# Nanobody swaps against a DUF503 domain-containing protein

A leucine set among aspartates on a helix marked this site on a DUF503 domain-containing protein from Bacillota. Beside the helix ran a valine-rich strand.

Target sequence: MQIGVLEIRLHIPWAHSLKEKRMVVKSLLAKLRHVFNVSVAEVAEQDIHQLAVLGIACVTDSAVQADSILDHVLDFVDQNTEATVVGVQREIR

Starting nanobody (VHH): QLQLVESGGGLVQAGGSMRLSCAASRNSGILIMGWHRQAPGKQRELVAKIRRGNTNYADSVKGRFTISRDNTKNTVYLQMNSLKVEDTAVYYCAAVEEGERDQYWGQGTQVTVSS

Backbone model:
């Protein structure tokens, strides 16, 4: 059993309130849940309206498949939000 | 530390073209590269970014600017055509490296478009 873990930091410069940030984050989380069989949530910086940190986890039977899924998630996030990806960390457990 | 070295800025007439270059000190682990700009009195804004051949552009530059990456030279380019006075800004190269909390920035290069 392999567990792929991905953390993505986003900058949302136009968000002037937590309400605006929550709209951006909720939309992106919903898109991710729709397209991928992954667990996703905002995992840090919840009180900072111009920053969001998304956590993603997947379960596979190979490290290669885990890395592929996480690469496609990152590609999707990079392509499907106006927020800017500013940091990425990953781990295969 | 990853270092980003920009070149190619300067003065150009409106309607002209210019190519910016950004050389990275290493290639491995760089997930996304891009260009941002900051005009006087304005916030820094994304101009273009590239990841694994997929490109994105600010609406204000679509059709005029092209981002590309040469992995053999570890370099990203911004080809700027049909330049306008409103394109005048300091242009910054940026890179997202895996395992880092924040993106890396170059020193910036001035682009001035005169009428």

Residues were numbered sequentially along each chain, not by an antibody scheme. All structures and outcomes came from computation, and none from experiment.

At the start, binder Lys49, Arg51 and Arg52 in CDR2 faced the target's helical aspartates, Asp71, Asp75 and Asp78, with Arg51 also resting on target Leu74. CDR1 and CDR3 lay against the target strand from Val85 to Arg90. Each trial was compared with its parent, the best design up to that point.

Trial 1. R52Y, N56H, E98D and Q103Y together ranked far worse and were dropped. In the parent, binder Arg52 formed salt bridges with target Asp71 and Asp75, binder Glu98 paired with target Arg90, and binder Gln103 made a backbone hydrogen bond to target Val86. The variant could not be placed reliably, so the fate of these contacts was unknown.

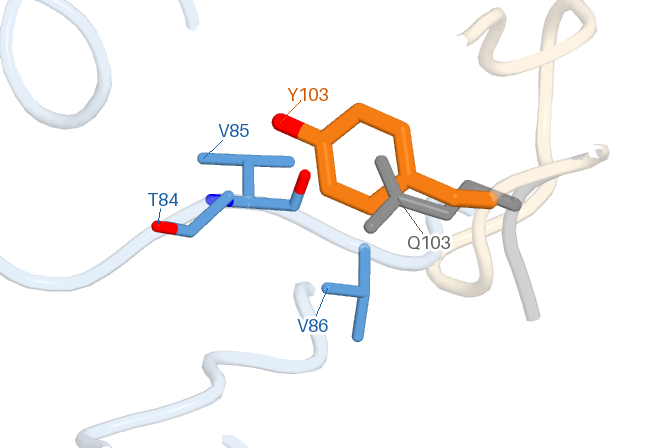
Q103Y near target Thr84, Val85 and Val86, overlaid on the parent's pose, with the old side chain gray, the new one orange and target residues blue. Each close-up shows one of several predicted models, with close polar atoms joined by dashes; the text follows the consensus of the predictions, so the two can differ.

Trial 2. L31R had a large negative predicted effect, and the parent stayed. Binder Leu31 in CDR1 had rested against target Val88, whereas the arginine variant had no dependable binding position. A long, charged side chain probably suited this nonpolar spot poorly.

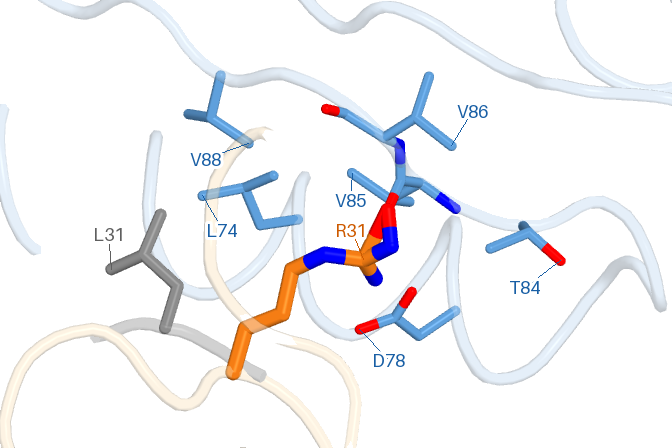
L31R among target Leu74, Asp78, Val85 and Val88.

Trial 3. With E100A, predicted binding improved, and the variant became the parent. Both glutamate and alanine at this CDR3 position only grazed target Gly87 and Val88, so direct contacts did not explain the gain. Removing a negative charge near an acidic site may have helped.

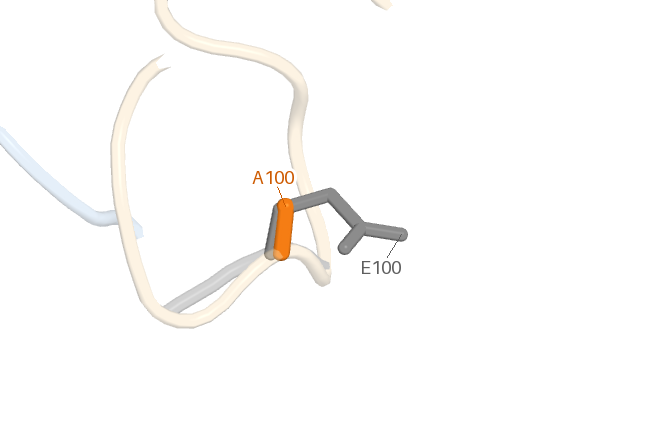
E100A, with no target residue close enough to be drawn.

Trial 4. A100R left predicted binding about unchanged, so alanine was kept. Binder Arg100 gained a backbone hydrogen bond with target Val88, while binder Gly99 lost one to target Gln89. These changes may have offset each other.

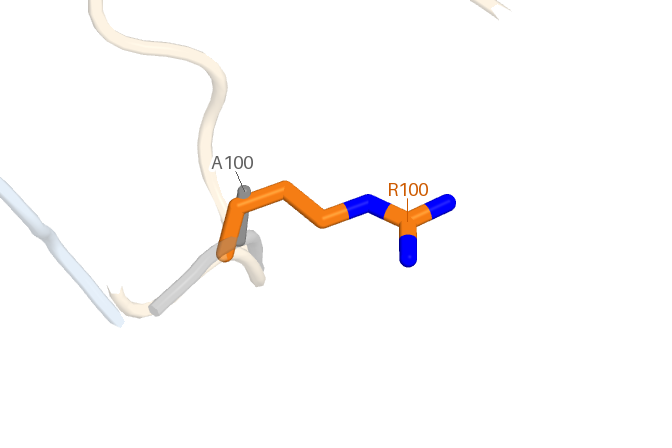
A100R, with no target residue within drawing range.

Trial 5. R51K gave a far poorer predicted binder and was discarded. Like the arginine, binder Lys51 lay against target Leu74 and paired with Asp75, but it lacked the salt bridge to target Asp71 and the hydrogen bond to that residue's backbone. Positive charge alone was apparently insufficient: arginine's broad guanidinium group can span partners that lysine's amine cannot reach together.

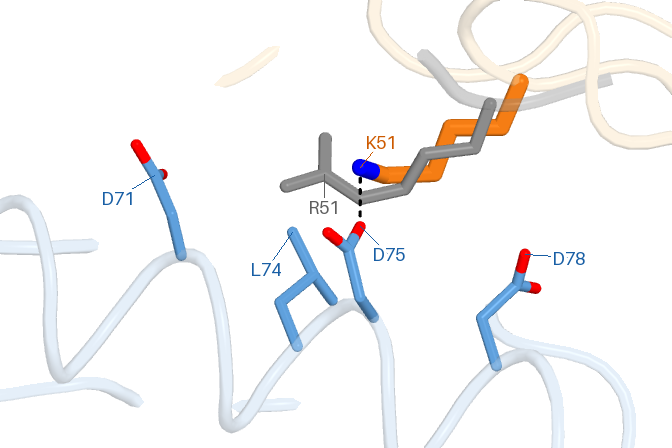
R51K beside target Asp71, Leu74, Asp75 and Asp78.

Trial 6. E97R ranked about level with the parent and was not carried forward. Binder residue 97 in CDR3 only brushed target Val88 before and after, which probably explained why reversing its charge mattered so little.

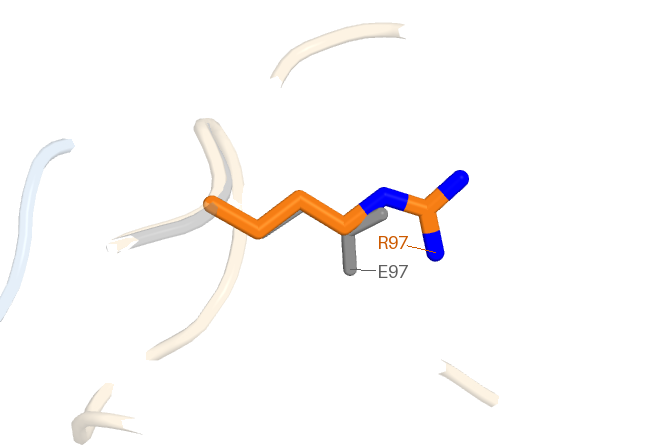
E97R, with no target residue near enough to show.

Trial 7. L31M, K49H, N56Q and G99N came out far behind in the prediction and were set aside. Binder His49 hydrogen-bonded to target Asp78 but lacked lysine's salt bridge, a plausible cost of a mostly neutral side chain. Binder Met31 touched target Leu74 as well as Val88, binder residue 56 shifted its hydrogen bond from target Gln79 to Thr81, and binder Asn99 added one to the backbone of target Arg90. Binder Asp59 also came near the like charge of target Glu82. No single cause was isolated.

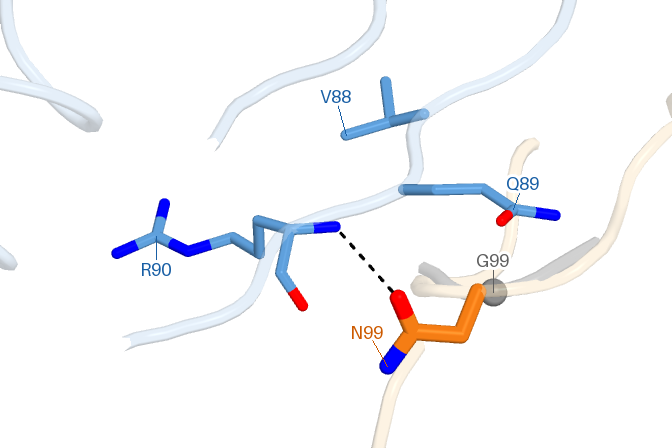
G99N alongside target Val88, Gln89 and Arg90.

Trial 8. After L31Q, V96N, E97V and G99Y, predicted binding was greatly reduced, and the parent stood. No trustworthy model of the complex emerged. Binder Leu31 and Val96 had made nonpolar contact with the target strand, the latter from Val85 to Val88, so polar amides were probably a poor match. Tyrosine may also have crowded the backbone pairing of binder Gly99 with target Val88.

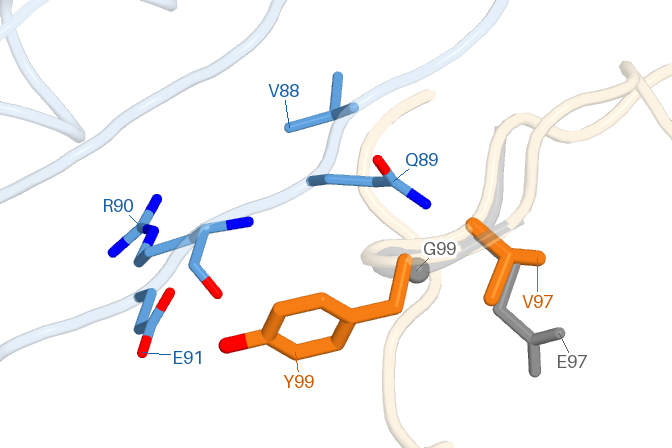
G99Y and E97V, laid onto the parent's pose, near target Val88, Gln89, Arg90 and Glu91.

Trial 9. The predicted effect of N54T, N56Y, G99T and Q103F was strongly negative, and none was kept. The parent had hydrogen bonds from binder Asn56 to target Gln79, and from the backbones of binder Gly99 and Gln103 to the target strand. Bulkier side chains might have disturbed these, but the variant's placement was too uncertain to tell.

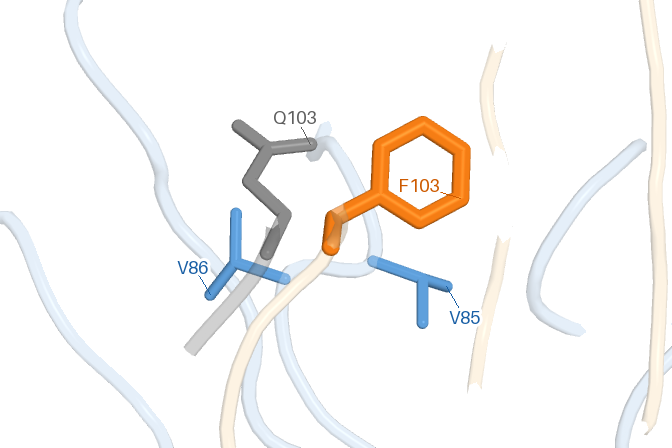
Q103F next to target Val85 and Val86.

Trial 10. R52K, N56G, E98L and Q103P produced a better predicted binder, which became the parent. Binder Lys52 kept the salt bridges to target Asp71 and Asp75. Binder Leu98 still lay against target Arg90, without the salt bridge, and binder Pro103 stayed on target Val86 without the backbone hydrogen bond, as expected of a residue with no amide hydrogen. Binder Gly56 and Gly99 lacked the earlier bonds to target Gln79 and Gln89, respectively, while binder Ala100 gained a backbone bond with target Val88. A better fit of CDR3 along the strand may have outweighed the losses, though no swap could be credited alone.

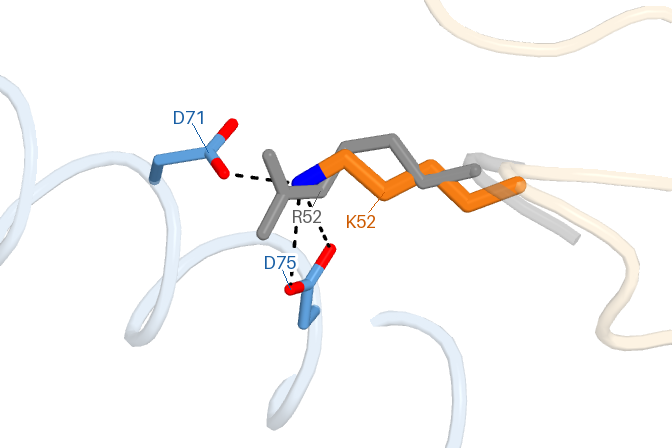
R52K facing target Asp71 and Asp75.

Trial 11. The set L31V, N54D, A100I and P103A ranked far worse and was rejected. Binder Val31 still touched target Leu74 and Val88, and binder Ala103 restored the backbone bond with target Val86, but binder Ile100 lost the one with target Val88. Binder Asp54 only skimmed target Gln79, yet added negative charge near the acidic helix. The lost bond, the charge or the shorter valine could each have contributed.

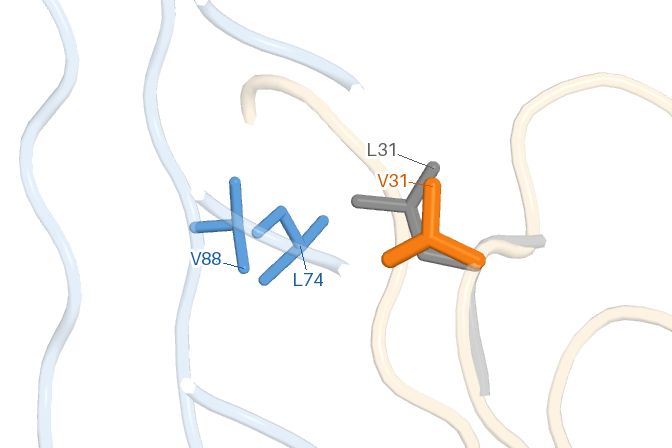
L31V with target Leu74 and Val88.

Trial 12. L31Q, G99T, R101F and D102T sharply reduced predicted binding, leaving the parent in place. Binder Gln31 kept contact with target Leu74 but not Val88, and binder residues 99 and 100 lost their backbone bonds to that valine. Binder Phe101 leaned on target Gln89, whereas the arginine had lain against target Arg9. Any relief of charge repulsion was probably outweighed by the looser hold on the strand.

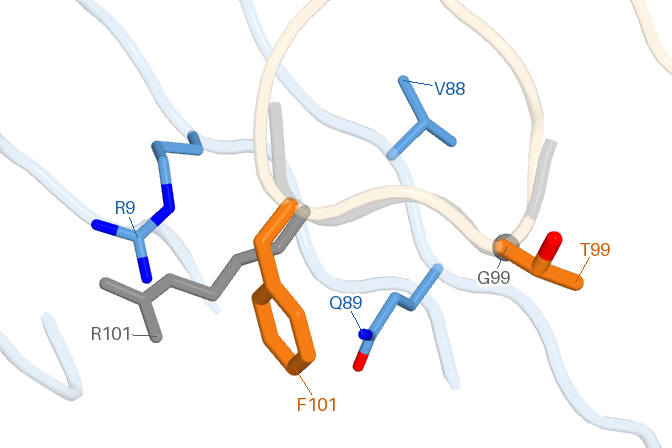
R101F and G99T near target Arg9, Val88 and Gln89.

Trial 13. Combining R51Y, N54L, R101K and D102S made a much poorer predicted binder, which was dropped. Its position on the target remained unresolved. Tyrosine could not supply the salt bridges from binder Arg51 to target Asp71 and Asp75, making that swap the likeliest cause in light of trial 5.

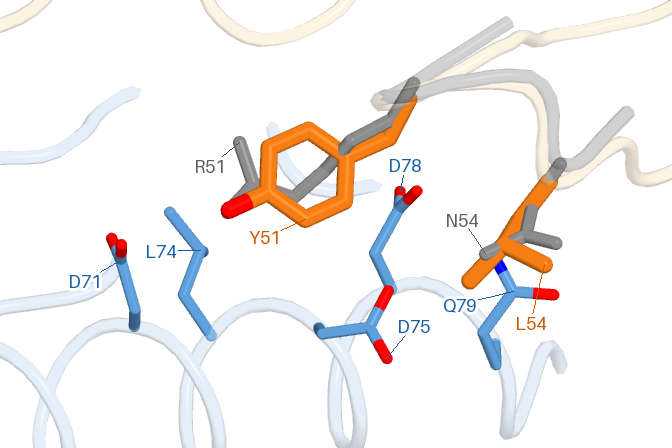
R51Y and N54L beside target Asp71, Leu74, Asp75, Asp78 and Gln79.

Trial 14. On its own, L31N fell far behind in the prediction and was not kept. Binder Leu31 had nestled against target Leu74 and Val88, whereas the polar asparagine scarcely reached Leu74. Among other shifts, binder Lys52 lost its salt bridge with target Asp75. This suggested that nonpolar packing between helix and strand also helped to seat CDR2.

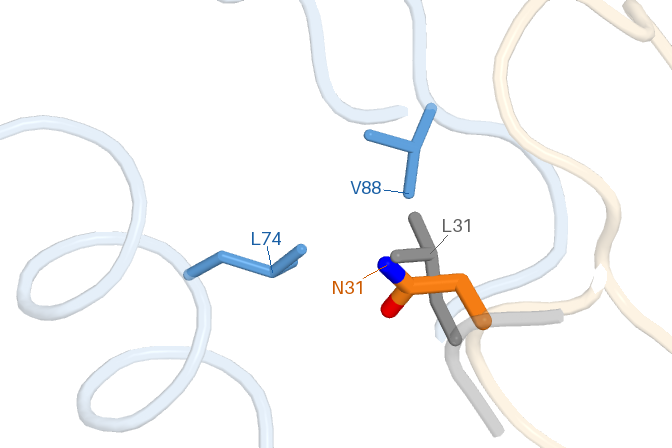
L31N near target Leu74 and Val88.

Trial 15. L31Y, R51H, L98Y and G99A had a strongly negative predicted effect, so the parent remained. The model settled on no convincing arrangement. Histidine probably could not replace the salt bridges of binder Arg51, and the other swaps added bulk where the binder had met target Leu74, Val88 and Arg90.

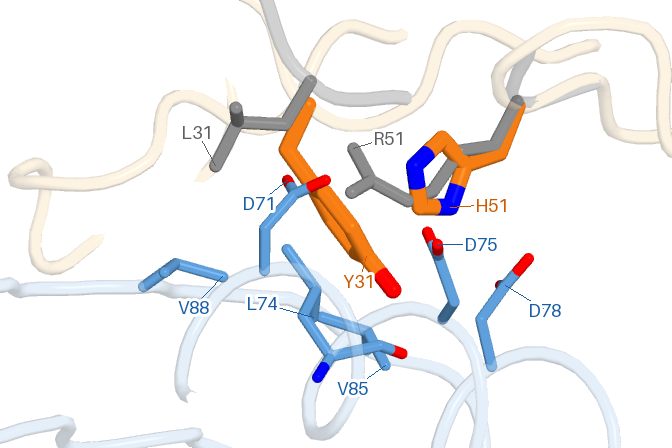
R51H and L31Y, superposed on the parent's pose, with target Asp71, Leu74, Asp75, Asp78, Val85 and Val88.

Trial 16. G29N, G53E, A100R and D102E came out ahead in the prediction and were all carried forward. Binder residues 29 and 53 had no lasting target contact before or after, binder Glu102 only grazed target Val86, and binder Arg100 kept the backbone bond with target Val88. The new packing lay elsewhere: binder Lys52 settled against target Asp75, and binder Leu98 spread onto target Val88 and Gln89. The benefit thus seemed indirect and could not be assigned to one swap. A100R alone had been neutral in an earlier parent.

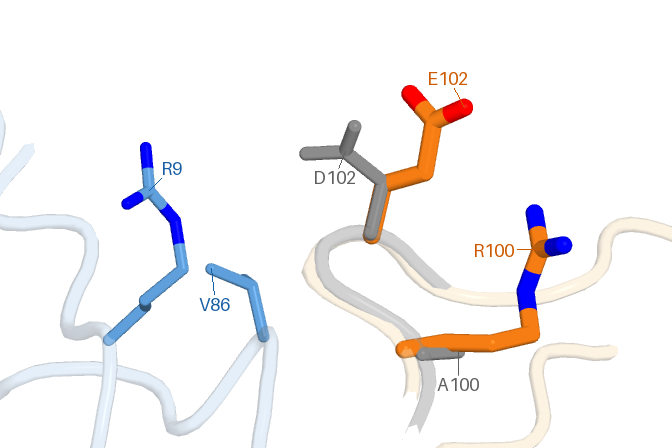
A100R and D102E with target Arg9 and Val86.

Trial 17. With L31I, R51E, E102D and P103L, the design ranked far worse and was discarded. No reliable complex was obtained. Binder Arg51 had paired with target Asp71 and Asp75, which would be expected to repel a glutamate, although the other swaps may have added to the loss.

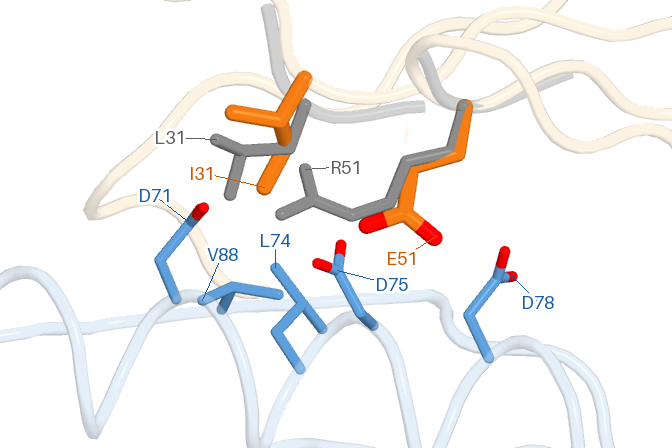
R51E and L31I, overlaid on the parent's pose, among target Asp71, Leu74, Asp75, Asp78 and Val88.

The best design overall came from trial 16. It carried G29N, R52K, G53E, N56G, E98L, E100R, D102E and Q103P, ranked far better than the start, and had a confidently predicted interface.

Final sequence: QLQLVESGGGLVQAGGSMRLSCAASRNSNILIMGWHRQAPGKQRELVAKIRKENTGYADSVKGRFTISRDNTKNTVYLQMNSLKVEDTAVYYCAAVELGRREPYWGQGTQVTVSS

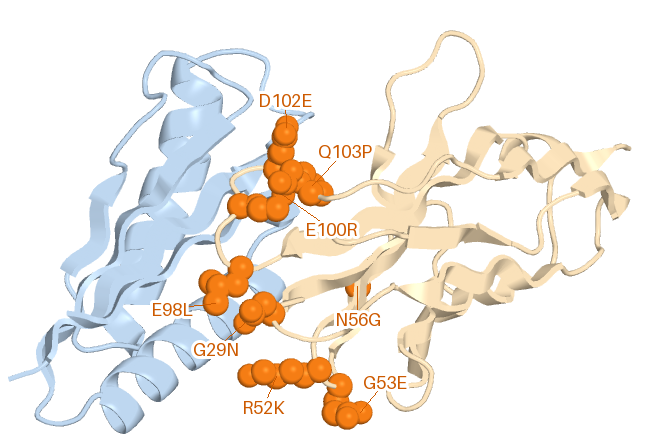
The whole final complex, with the target pale blue, the binder pale orange and side chains that differ from the start as orange spheres.

On the helix, the predictions favored positive binder side chains opposite target Asp71, Asp75 and Asp78. Binder position 51 called for arginine, since even lysine fell far short. Position 52 kept its salt bridges with either arginine or lysine, and binder Lys49 served target Asp78. Between helix and strand, the predictions favored binder Leu31 against target Leu74 and Val88. Arginine and asparagine each ranked far worse there, while nonpolar alternatives were tried only in combinations, all of which lost.

Along the target strand from Val85 to Arg90, the favored design packed with nonpolar Ile32, Val96, Leu98 and Pro103, and paired the backbone of its residues 99 and 100 with target Val88. Its Arg101 reached target Glu7 and Gln89. Glycine was the safest choice at binder position 99, though it was never swapped alone, and position 100 did better as alanine than as glutamate, with arginine about equal to alanine. The predictions argued against neutral or acidic replacements for the binder residues that paired with the aspartates, polar side chains at binder position 31, and changes that loosened the CDR3 backbone from the strand.